User: A tryptophan on a strand sits among the helices and loops of this site on a Streptococcus WYL domain-containing protein. What suits a minibinder here?

Target: MVSLSTAQREYVLKILNVLEFYDVPVISSSTFLRELLEATVDEQILYIDYKQTERLQQLIQVYKVFYRSGIWFFEAYLVDEDKWKTYRVDCLLACERAENQENRQNRAQLAKSFMAFYQDYLTISFKCEIDGAGKEHFLKGAYRDMQLHEENGQYYIVGHFSREELDYMVQYLITFGKHLT

Starting binder: SKKSAKEILIELAEKKDLAVFFFKLLLSVLGISVEEYKASNYKISKEELKERFDKFDLDKFIEENR

In silico complex, binder last:
């Protein structure tokens, strides 16, 4: 019988605090998911080799890891560029802990930096009325920074997004069809 | 055992899909169903999570989900 120590229990809780699920996960393999989670909990800077459309080699510090629509993403601070970016886990070619950790931030510092970026970056707000079918659609894959509200039998969603996300958000809202007004 | 906190994650990853294991753990700690989690718009109070986790029998959960 295994009895976990306080430190072991705390580590598990830290993982639960950095993982977000916006869908029910299915059994899948992701080469770097564990390494990302460990580095996130351990508050370490990573050197990554990353390719989505262009190949990038960057120093980052991961803040959170989330699952949406079958895809794992992570939010990370770019140490040399003082900005934030959303990455896909499946676009990583390599990741390893940086040898120089001098400029690493603790979790409280990252949270403050992320929230500051969020307010500057997510400058467009919206409010949309939806019906009951729209509510079910929203619950299947809500994007971050959106909230569902119910008042007097009426549903609506409120959210914020950046100008860079406009095309994505328009396409997402269109998926509601007639259930959004 | 002299297992580090990191070794716990490695052990869990080797025996189960990591995402599925932690998803089940999350819902069990919160005491909610998948449908209740979706209805909450996937929101989790970190304070509530810690309060429930502190009372949660993690050893039993791990043993039952080996």
């Amino acid at each position: 019988m295994v009895s976990l120590s306080t430190a072991q229990r705390e580590y598990v809780l830290k993982i639960l605090n950095v993982l977000e699920f916006y869908d029910v996960p299915v059994i899948s393999s992701s080469t770097f998911l564990r390494e990302l989670l460990e580095a996130t909990v351990d508050e370490q800077i990573l050197y990554i080799d990353y390719k989505q459309t262009e190949r990038l080699q960057q120093l980052i510090q991961v803040y959170k890891v989330f699952y949406r629509s079958g895809i794992w993403f992570f939010e990370a601070y770019l140490v040399d560029e003082d900005k934030w970016k959303t990455y896909r886990v499946d676009c990583l070619l390599a990741c390893e802990r940086a040898e120089n950790q001098e400029n690493r931030q603790n979790r409280a510092q990252l949270a403050k930096s992320f929230m500051a970026f969020y307010q500057d970056y997510l400058t467009i707000s919206f409010k949309c009325e939806i019906d009951g079918a729209g509510k079910e659609h929203f619950l299947k894959g809500a994007y971050r920074d959106m909230q569902l509200h119910e008042e007097n039998g009426q549903y609506y969603i409120v959210g914020h997004f950046s100008r860079e996300e406009l095309d994505y958000m328009v396409q997402y809202l269109i998926t509601f069809g007639k259930h959004l007004t | 055992s002299k297992k580090s906190a990191k070794e716990i994650l490695i052990e869990l990853a080797e025996k189960k899909d990591l995402a599925v294991f932690f998803f089940k753990l999350l819902l069990s700690v919160l005491g909610i169903s998948v449908e209740e989690y979706k209805a909450s718009n996937y929101k989790i109070s970190k304070e509530e999570l810690k309060e429930r986790f502190d009372k949660f029998d993690l050893d039993k959960f791990i043993e039952e989900n080996r």

Model: All structures and binding effects here are computed, with none measured. Each mutant is compared with the baseline, the best design so far. Swapped residues are the binder's, and the residues they touch are the target's.

User: What about phenylalanine 23 to proline, asparagine 41 to methionine and leucine 58 to tyrosine?

Model: Phe23 rests on Phe21, Val24 and Pro25, Asn41 on Phe138 and Met146's backbone, and Leu58 on Leu4, Arg9 and Val12. The mutant is predicted to be very harmful, with no reliable placement. Proline may break the second helix, though no swap is isolated.

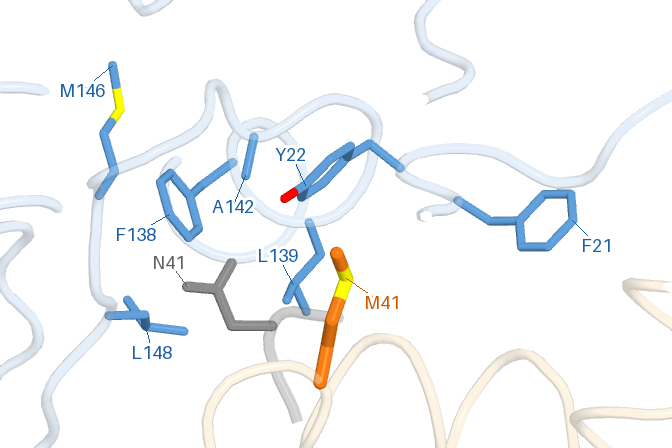
Asparagine 41 to methionine, overlaid on the earlier pose near target Phe138 and Met146, with the old side chain gray, the new orange and the target blue. These views use one predicted model apiece and draw its polar contacts as dashes; the discussion ignores those that don't recur across predictions.

User: Phenylalanine 22 to leucine, phenylalanine 23 to methionine and lysine 43 to leucine?

Model: Phe22 covers Ile15, Leu16 and Leu19, Phe23 covers the Phe21 patch, and Lys43 grazes Gln147. These swaps are predicted to be harmful. Leu22 loses Leu16 and Met23 loses Val24, suggesting that rings fill this hydrophobic surface better.

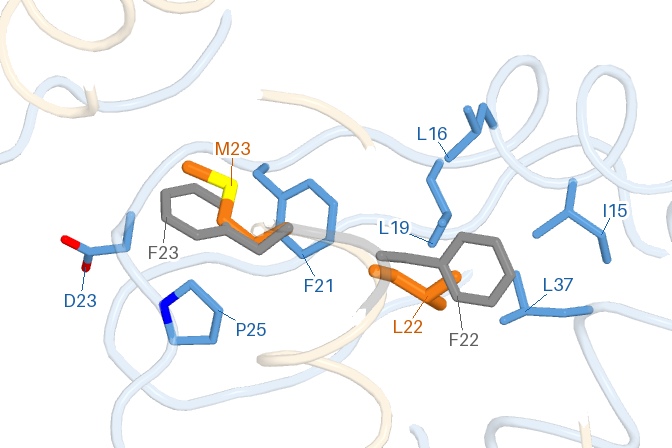
Phenylalanine 22 to leucine and phenylalanine 23 to methionine, near target Leu16 and Phe21.

User: Alanine 5 to proline, leucine 9 to isoleucine and phenylalanine 22 to leucine?

Model: Ala5 touches Gln8 and Tyr11, while Leu9 and Phe22 share Ile15. This is predicted to be harmless, leaving the baseline unchanged. Pro5 keeps Gln8 and Ile9 shifts to Val12. Leu22 again loses Leu16, so the previous setback may owe more to its companions.

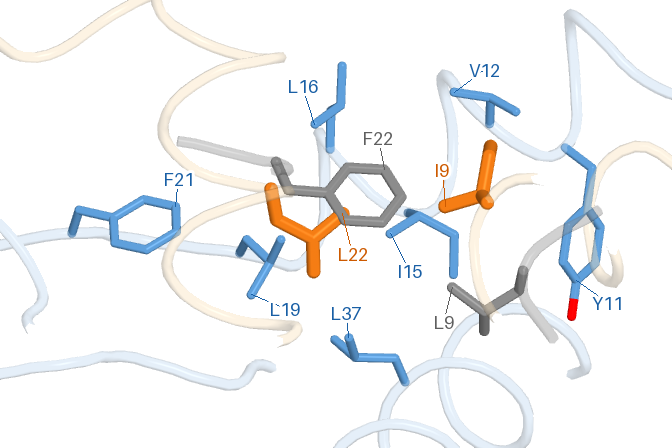
Phenylalanine 22 to leucine and leucine 9 to isoleucine, near target Val12 and Ile15.

User: Isoleucine 8 to leucine, tyrosine 37 to phenylalanine and arginine 66 to glutamine?

Model: Ile8 meets Leu4, Tyr37 hydrogen-bonds to Phe21's backbone, and Arg66 brushes Val2. Predicted to be helpful, all three enter the baseline. Leu8 keeps Leu4, Phe37 loses the bond, and binder Tyr42 and Glu63 gain target Phe21 and Val2, respectively. Leucine's preference for helices may contribute.

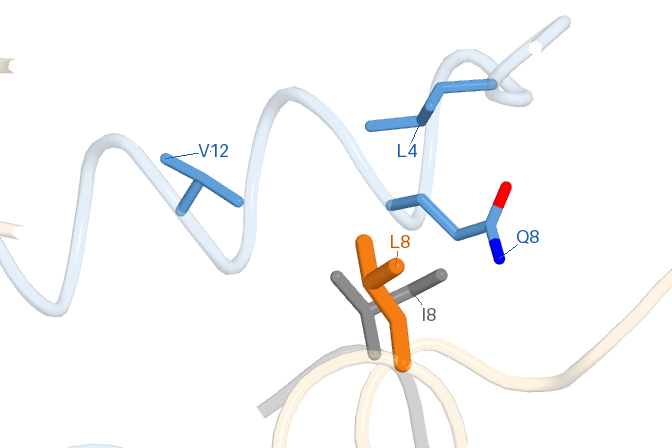
Isoleucine 8 to leucine, near target Leu4, Gln8 and Val12.

User: How about alanine 13 to isoleucine, phenylalanine 22 to tyrosine and phenylalanine 53 to methionine?

Model: Ala13 grazes Arg34, Phe22 covers the Ile15 patch, and Phe53 spans Arg9, Val12, Leu13 and Leu16. The set is predicted to be harmful. Tyr22 keeps its partners, but Met53 stops packing against Arg9 and Leu16, perhaps lacking the ring's breadth.

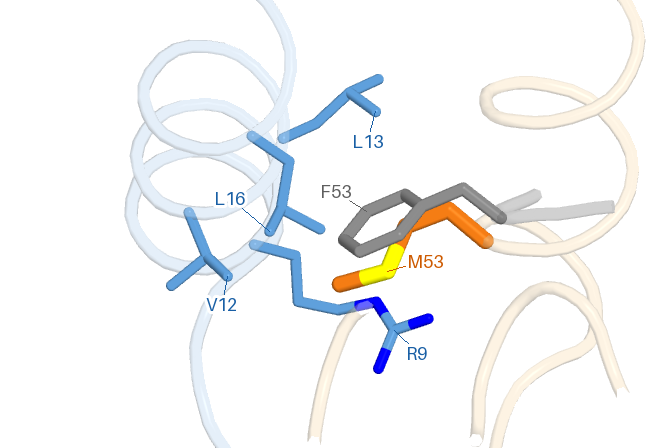
Phenylalanine 53 to methionine, near target Arg9, Val12, Leu13 and Leu16.

User: Alanine 5 to proline, leucine 18 to proline and aspartate 59 to glutamate?

Model: Ala5 meets Gln8 and Tyr11, Leu18 meets Arg34, and Asp59 bonds to Leu4's backbone. Together they are predicted to be harmful. Pro5 and Glu59 add packing, but Pro18 loses Arg34 and may distort the second helix.

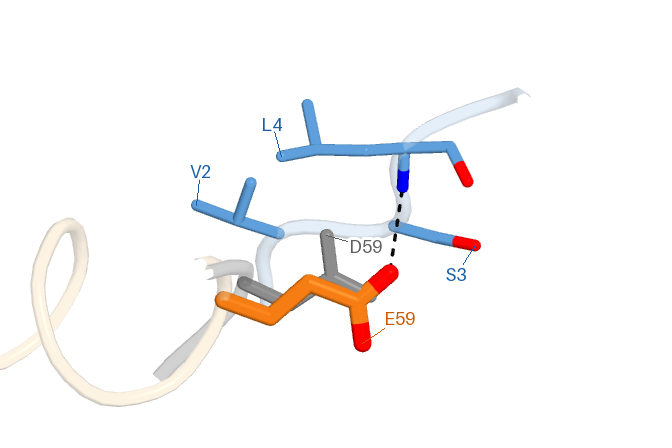
Aspartate 59 to glutamate, near target Val2, Ser3 and Leu4.

User: Asparagine 41 to glutamate, leucine 58 to isoleucine and isoleucine 62 to leucine?

Model: Asn41 now only brushes Ala142, Leu58 fills the Leu4 patch, and Ile62 touches Val2 and Leu4. This mutant is predicted to be harmful. Ile58 keeps its partners, Leu62 loses Val2, and Glu41 has no stable contact. Binder Tyr42 leaves target Phe21 and Tyr22, so its loop may be unsettled.

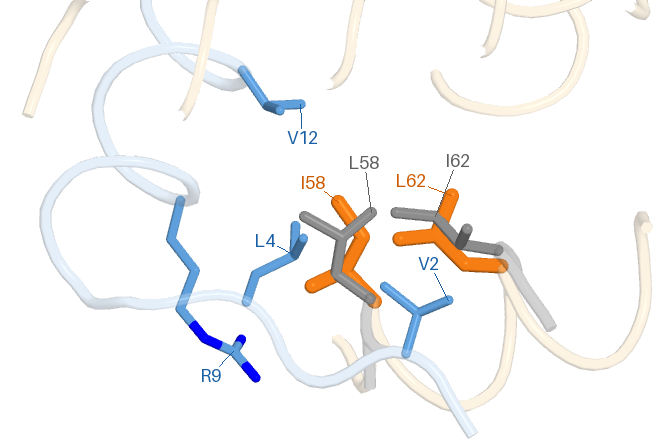
Leucine 58 to isoleucine and isoleucine 62 to leucine, near target Val2 and Leu4.

User: Phenylalanine 22 to asparagine, phenylalanine 53 to leucine and leucine 58 to methionine?

Model: The three originals line the target helix bearing Val12 and Leu16. Replacing them is predicted to be very harmful, and no dependable pose emerges. A polar amide facing hydrophobic residues, plus a second lost ring, probably undermines the interface's core.

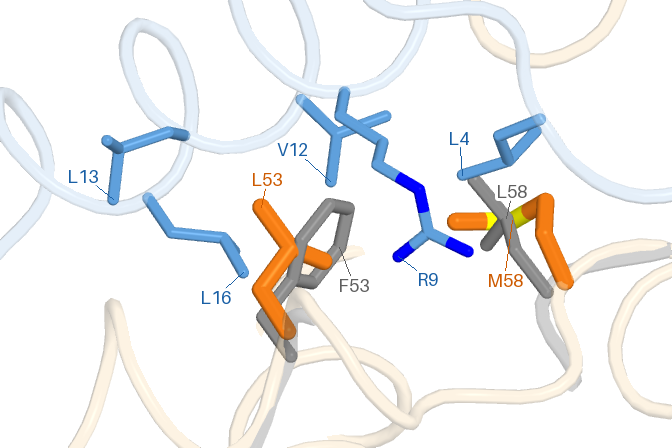
Phenylalanine 53 to leucine and leucine 58 to methionine, near target Arg9 and Val12.

User: What of alanine 5 to proline, isoleucine 10 to alanine and alanine 19 to glycine?

Model: Ala5 touches Gln8 and Tyr11, Ile10 touches Arg34, and Ala19 meets the tryptophan, Trp72. The trio is predicted to be helpful and joins the baseline. Pro5 adds Ala7, while Ala10 and Gly19 only skim the target. Smaller side chains may let the helices settle; proline can't take sole credit, given its mixed earlier results.

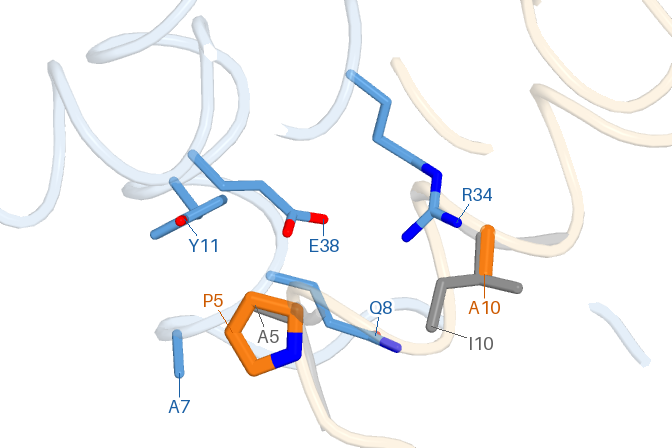
Alanine 5 to proline and isoleucine 10 to alanine, near target Tyr11 and Arg34.

User: Serine 4 to leucine, leucine 8 to asparagine and leucine 25 to phenylalanine?

Model: Ser4 grazes Gln8, Leu8 lies against Leu4 and Gln8, and Leu25 meets Leu16. The change is predicted to be harmful. Binder Leu4 gains Glu38 and Phe25 adds Val12, but Asn8 disengages, suggesting that position needs a hydrophobic side chain.

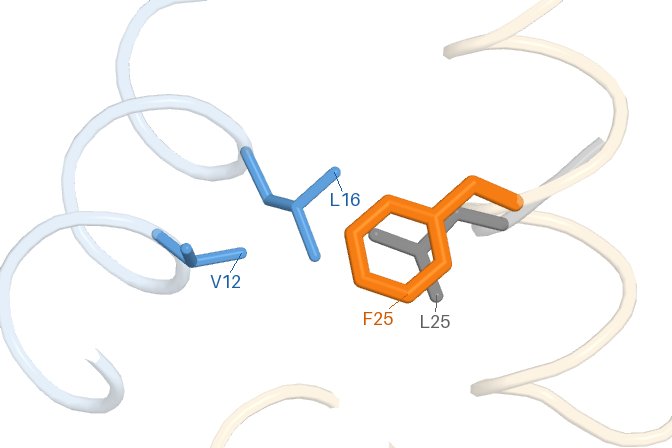
Leucine 25 to phenylalanine, near target Val12 and Leu16.

User: Phenylalanine 23 to leucine, leucine 25 to isoleucine and leucine 26 to valine?

Model: Phe23 and Leu26 share Phe21, and both leucines touch Leu16. These swaps are predicted to be harmful. Leu23 and Ile25 keep their partners, but Val26 scarcely reaches Leu16. Shorter reach and beta-branching within a helix are plausible costs.

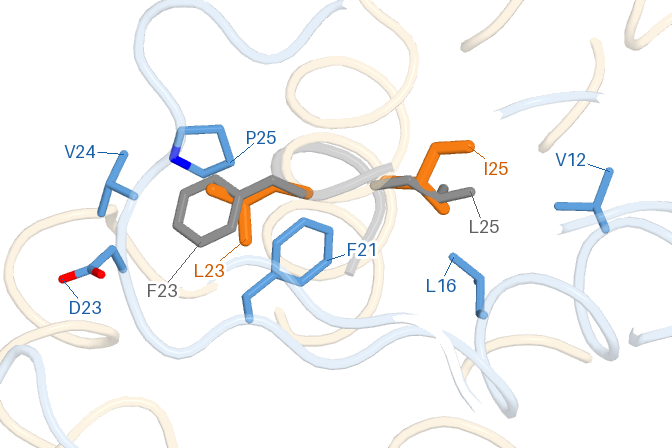
Phenylalanine 23 to leucine and leucine 25 to isoleucine, near target Leu16 and Phe21.

User: Lysine 2 to asparagine, aspartate 17 to proline and tyrosine 42 to phenylalanine?

Model: Lys2 brushes Ser5, Asp17 holds Ile27 and Ser28's backbone, and Tyr42 spans Phe21, Tyr22 and Asp23. The mutant is predicted to be harmless but isn't kept. Pro17 loses the backbone bond, and Phe42 retains its partners, so that bond and the hydroxyl look dispensable.

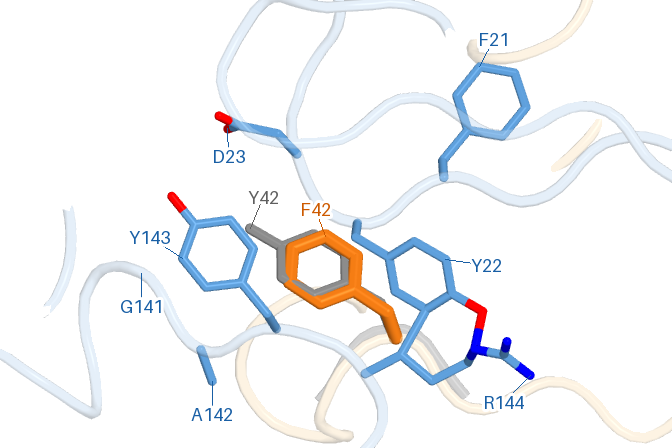
Tyrosine 42 to phenylalanine, near target Phe21, Tyr22 and Asp23.

User: How about lysine 6 to leucine, phenylalanine 23 to tyrosine and isoleucine 62 to glutamine?

Model: Lys6 touches Tyr11 and Glu38 and salt-bridges Asp42, Phe23 covers the Phe21 patch, and Ile62 grazes Leu4. This is predicted to be harmful. Tyr23 keeps its partners and Gln62 meets Leu4. Leu6 adds packing but forfeits the salt bridge, a likely cost.

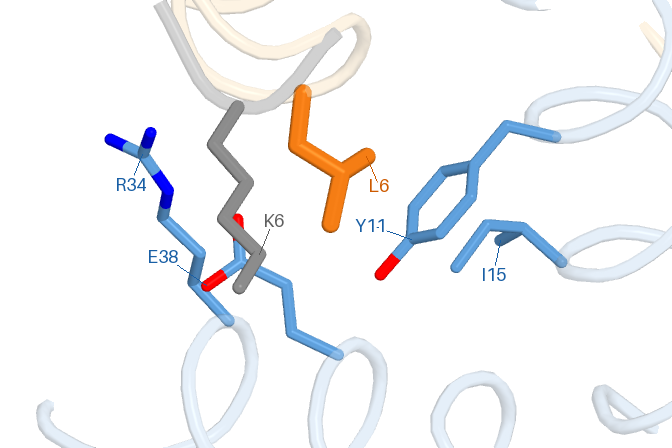
Lysine 6 to leucine near target Tyr11 and Glu38, with the old binder overlaid on the new pose.

User: Lysine 3 to serine, leucine 9 to glycine and leucine 58 to glycine?

Model: Lys3's backbone bonds to Gln8, Leu9 meets Ile15, Arg34 and Glu38, and Leu58 fills the Leu4 patch. The combination is predicted to be very harmful. Ser3 keeps the bond, but the glycines hardly touch the target, probably leaving cavities and loosening their helices.

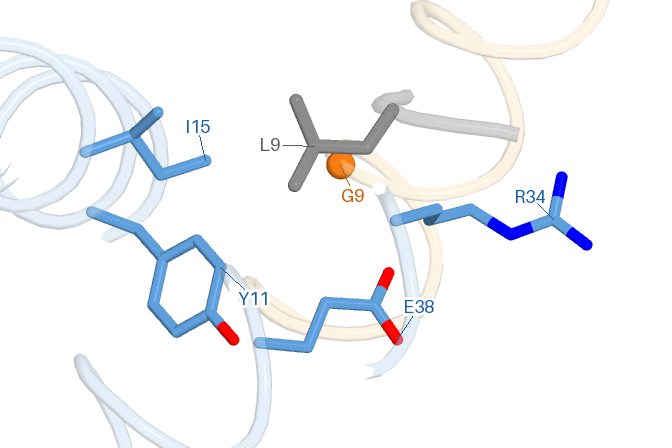
Leucine 9 to glycine, near target Ile15, Arg34 and Glu38.

User: Lysine 6 to aspartate, lysine 38 to tyrosine and asparagine 41 to phenylalanine?

Model: Lys6 pairs with Asp42, while Lys38 and Asn41 bond to the backbones of Lys140 and Met146. Swapping them is predicted to be harmful. Both rings trade those bonds for packing around Leu139. Asp6 loses the salt bridge and may be repelled by Glu38 and Asp42.

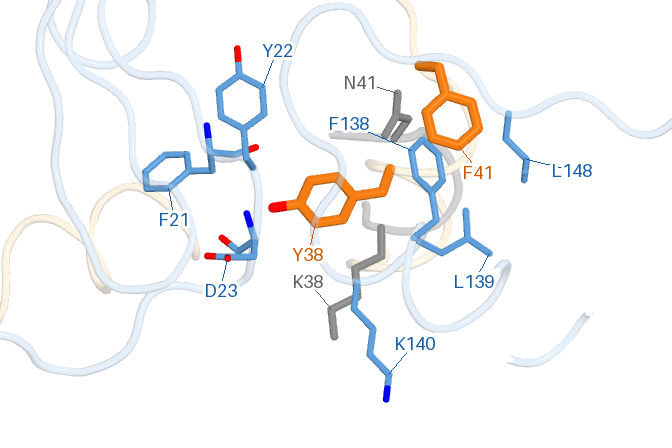
Lysine 38 to tyrosine and asparagine 41 to phenylalanine, near target Phe138, Leu139 and Lys140.

User: Aspartate 17 to proline, asparagine 41 to glycine and isoleucine 44 to valine?

Model: Asp17 and Asn41 bond to the backbones of Ser28 and Met146; Ile44 has no lasting partner. The set is predicted to be harmless, and the baseline stays. Pro17 rests on Ser28 and Gly41 lets go, so neither bond seems essential.

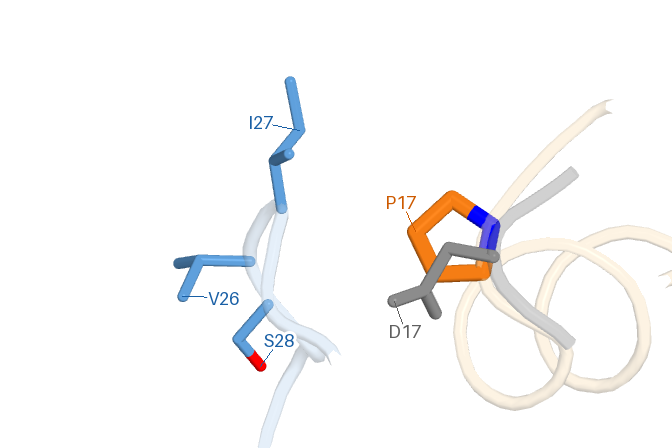
Aspartate 17 to proline, near target Val26, Ile27 and Ser28.

User: Lysine 2 to histidine, serine 4 to asparagine and leucine 58 to glutamine?

Model: Lys2 and Ser4 skim Ser5 and Gln8, while Leu58 sits against Leu4, Arg9 and Val12. This mutant is predicted to be harmful. His2 and Asn4 stay peripheral, but Gln58 loses Val12, probably because its amide suits that hydrophobic spot poorly.

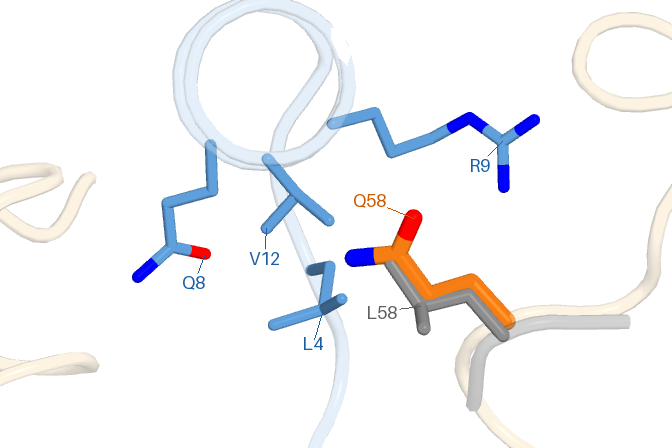
Leucine 58 to glutamine, near target Leu4, Arg9 and Val12.

User: Which design comes out best?

Model: The baseline carrying Pro5, Leu8, Ala10, Gly19, Phe37 and Gln66 is predicted to be far better than the start, with a confidently modelled interface.

Final binder: SKKSPKELLAELAEKKDLGVFFFKLLLSVLGISVEEFKASNYKISKEELKERFDKFDLDKFIEENQ

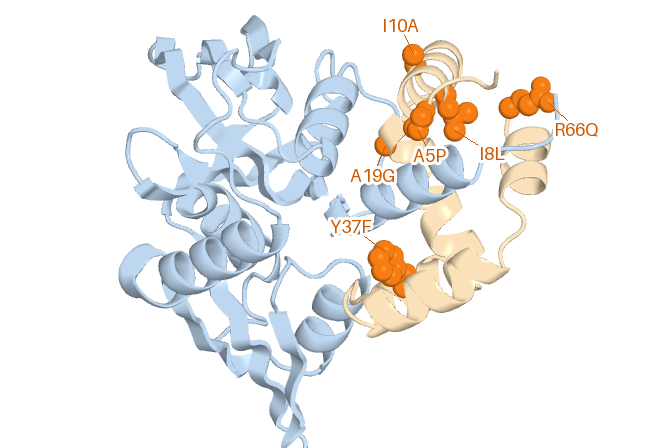
The final complex, with the target pale blue, the binder pale orange and the changed side chains as orange spheres.

User: So what does this target want?

Model: The predictions favor hydrophobic coverage of target Leu4, Val12, Ile15, Leu16 and Phe21. On the binder, that means leucine-like side chains at 8, 9, 25, 26 and 58, phenylalanine at 23 and 53, and phenylalanine or leucine at 22. They also favor lysine at 6 facing target Asp42, a ring at 42, and proline at 5 combined with small residues at 10 and 19. Firm contact with target Trp72 appears optional.

They disfavor glycine or polar residues at the hydrophobic anchors, proline in the second helix, and losing the positive charge at 6. Because the swaps come in groups, each single-position preference remains an inference.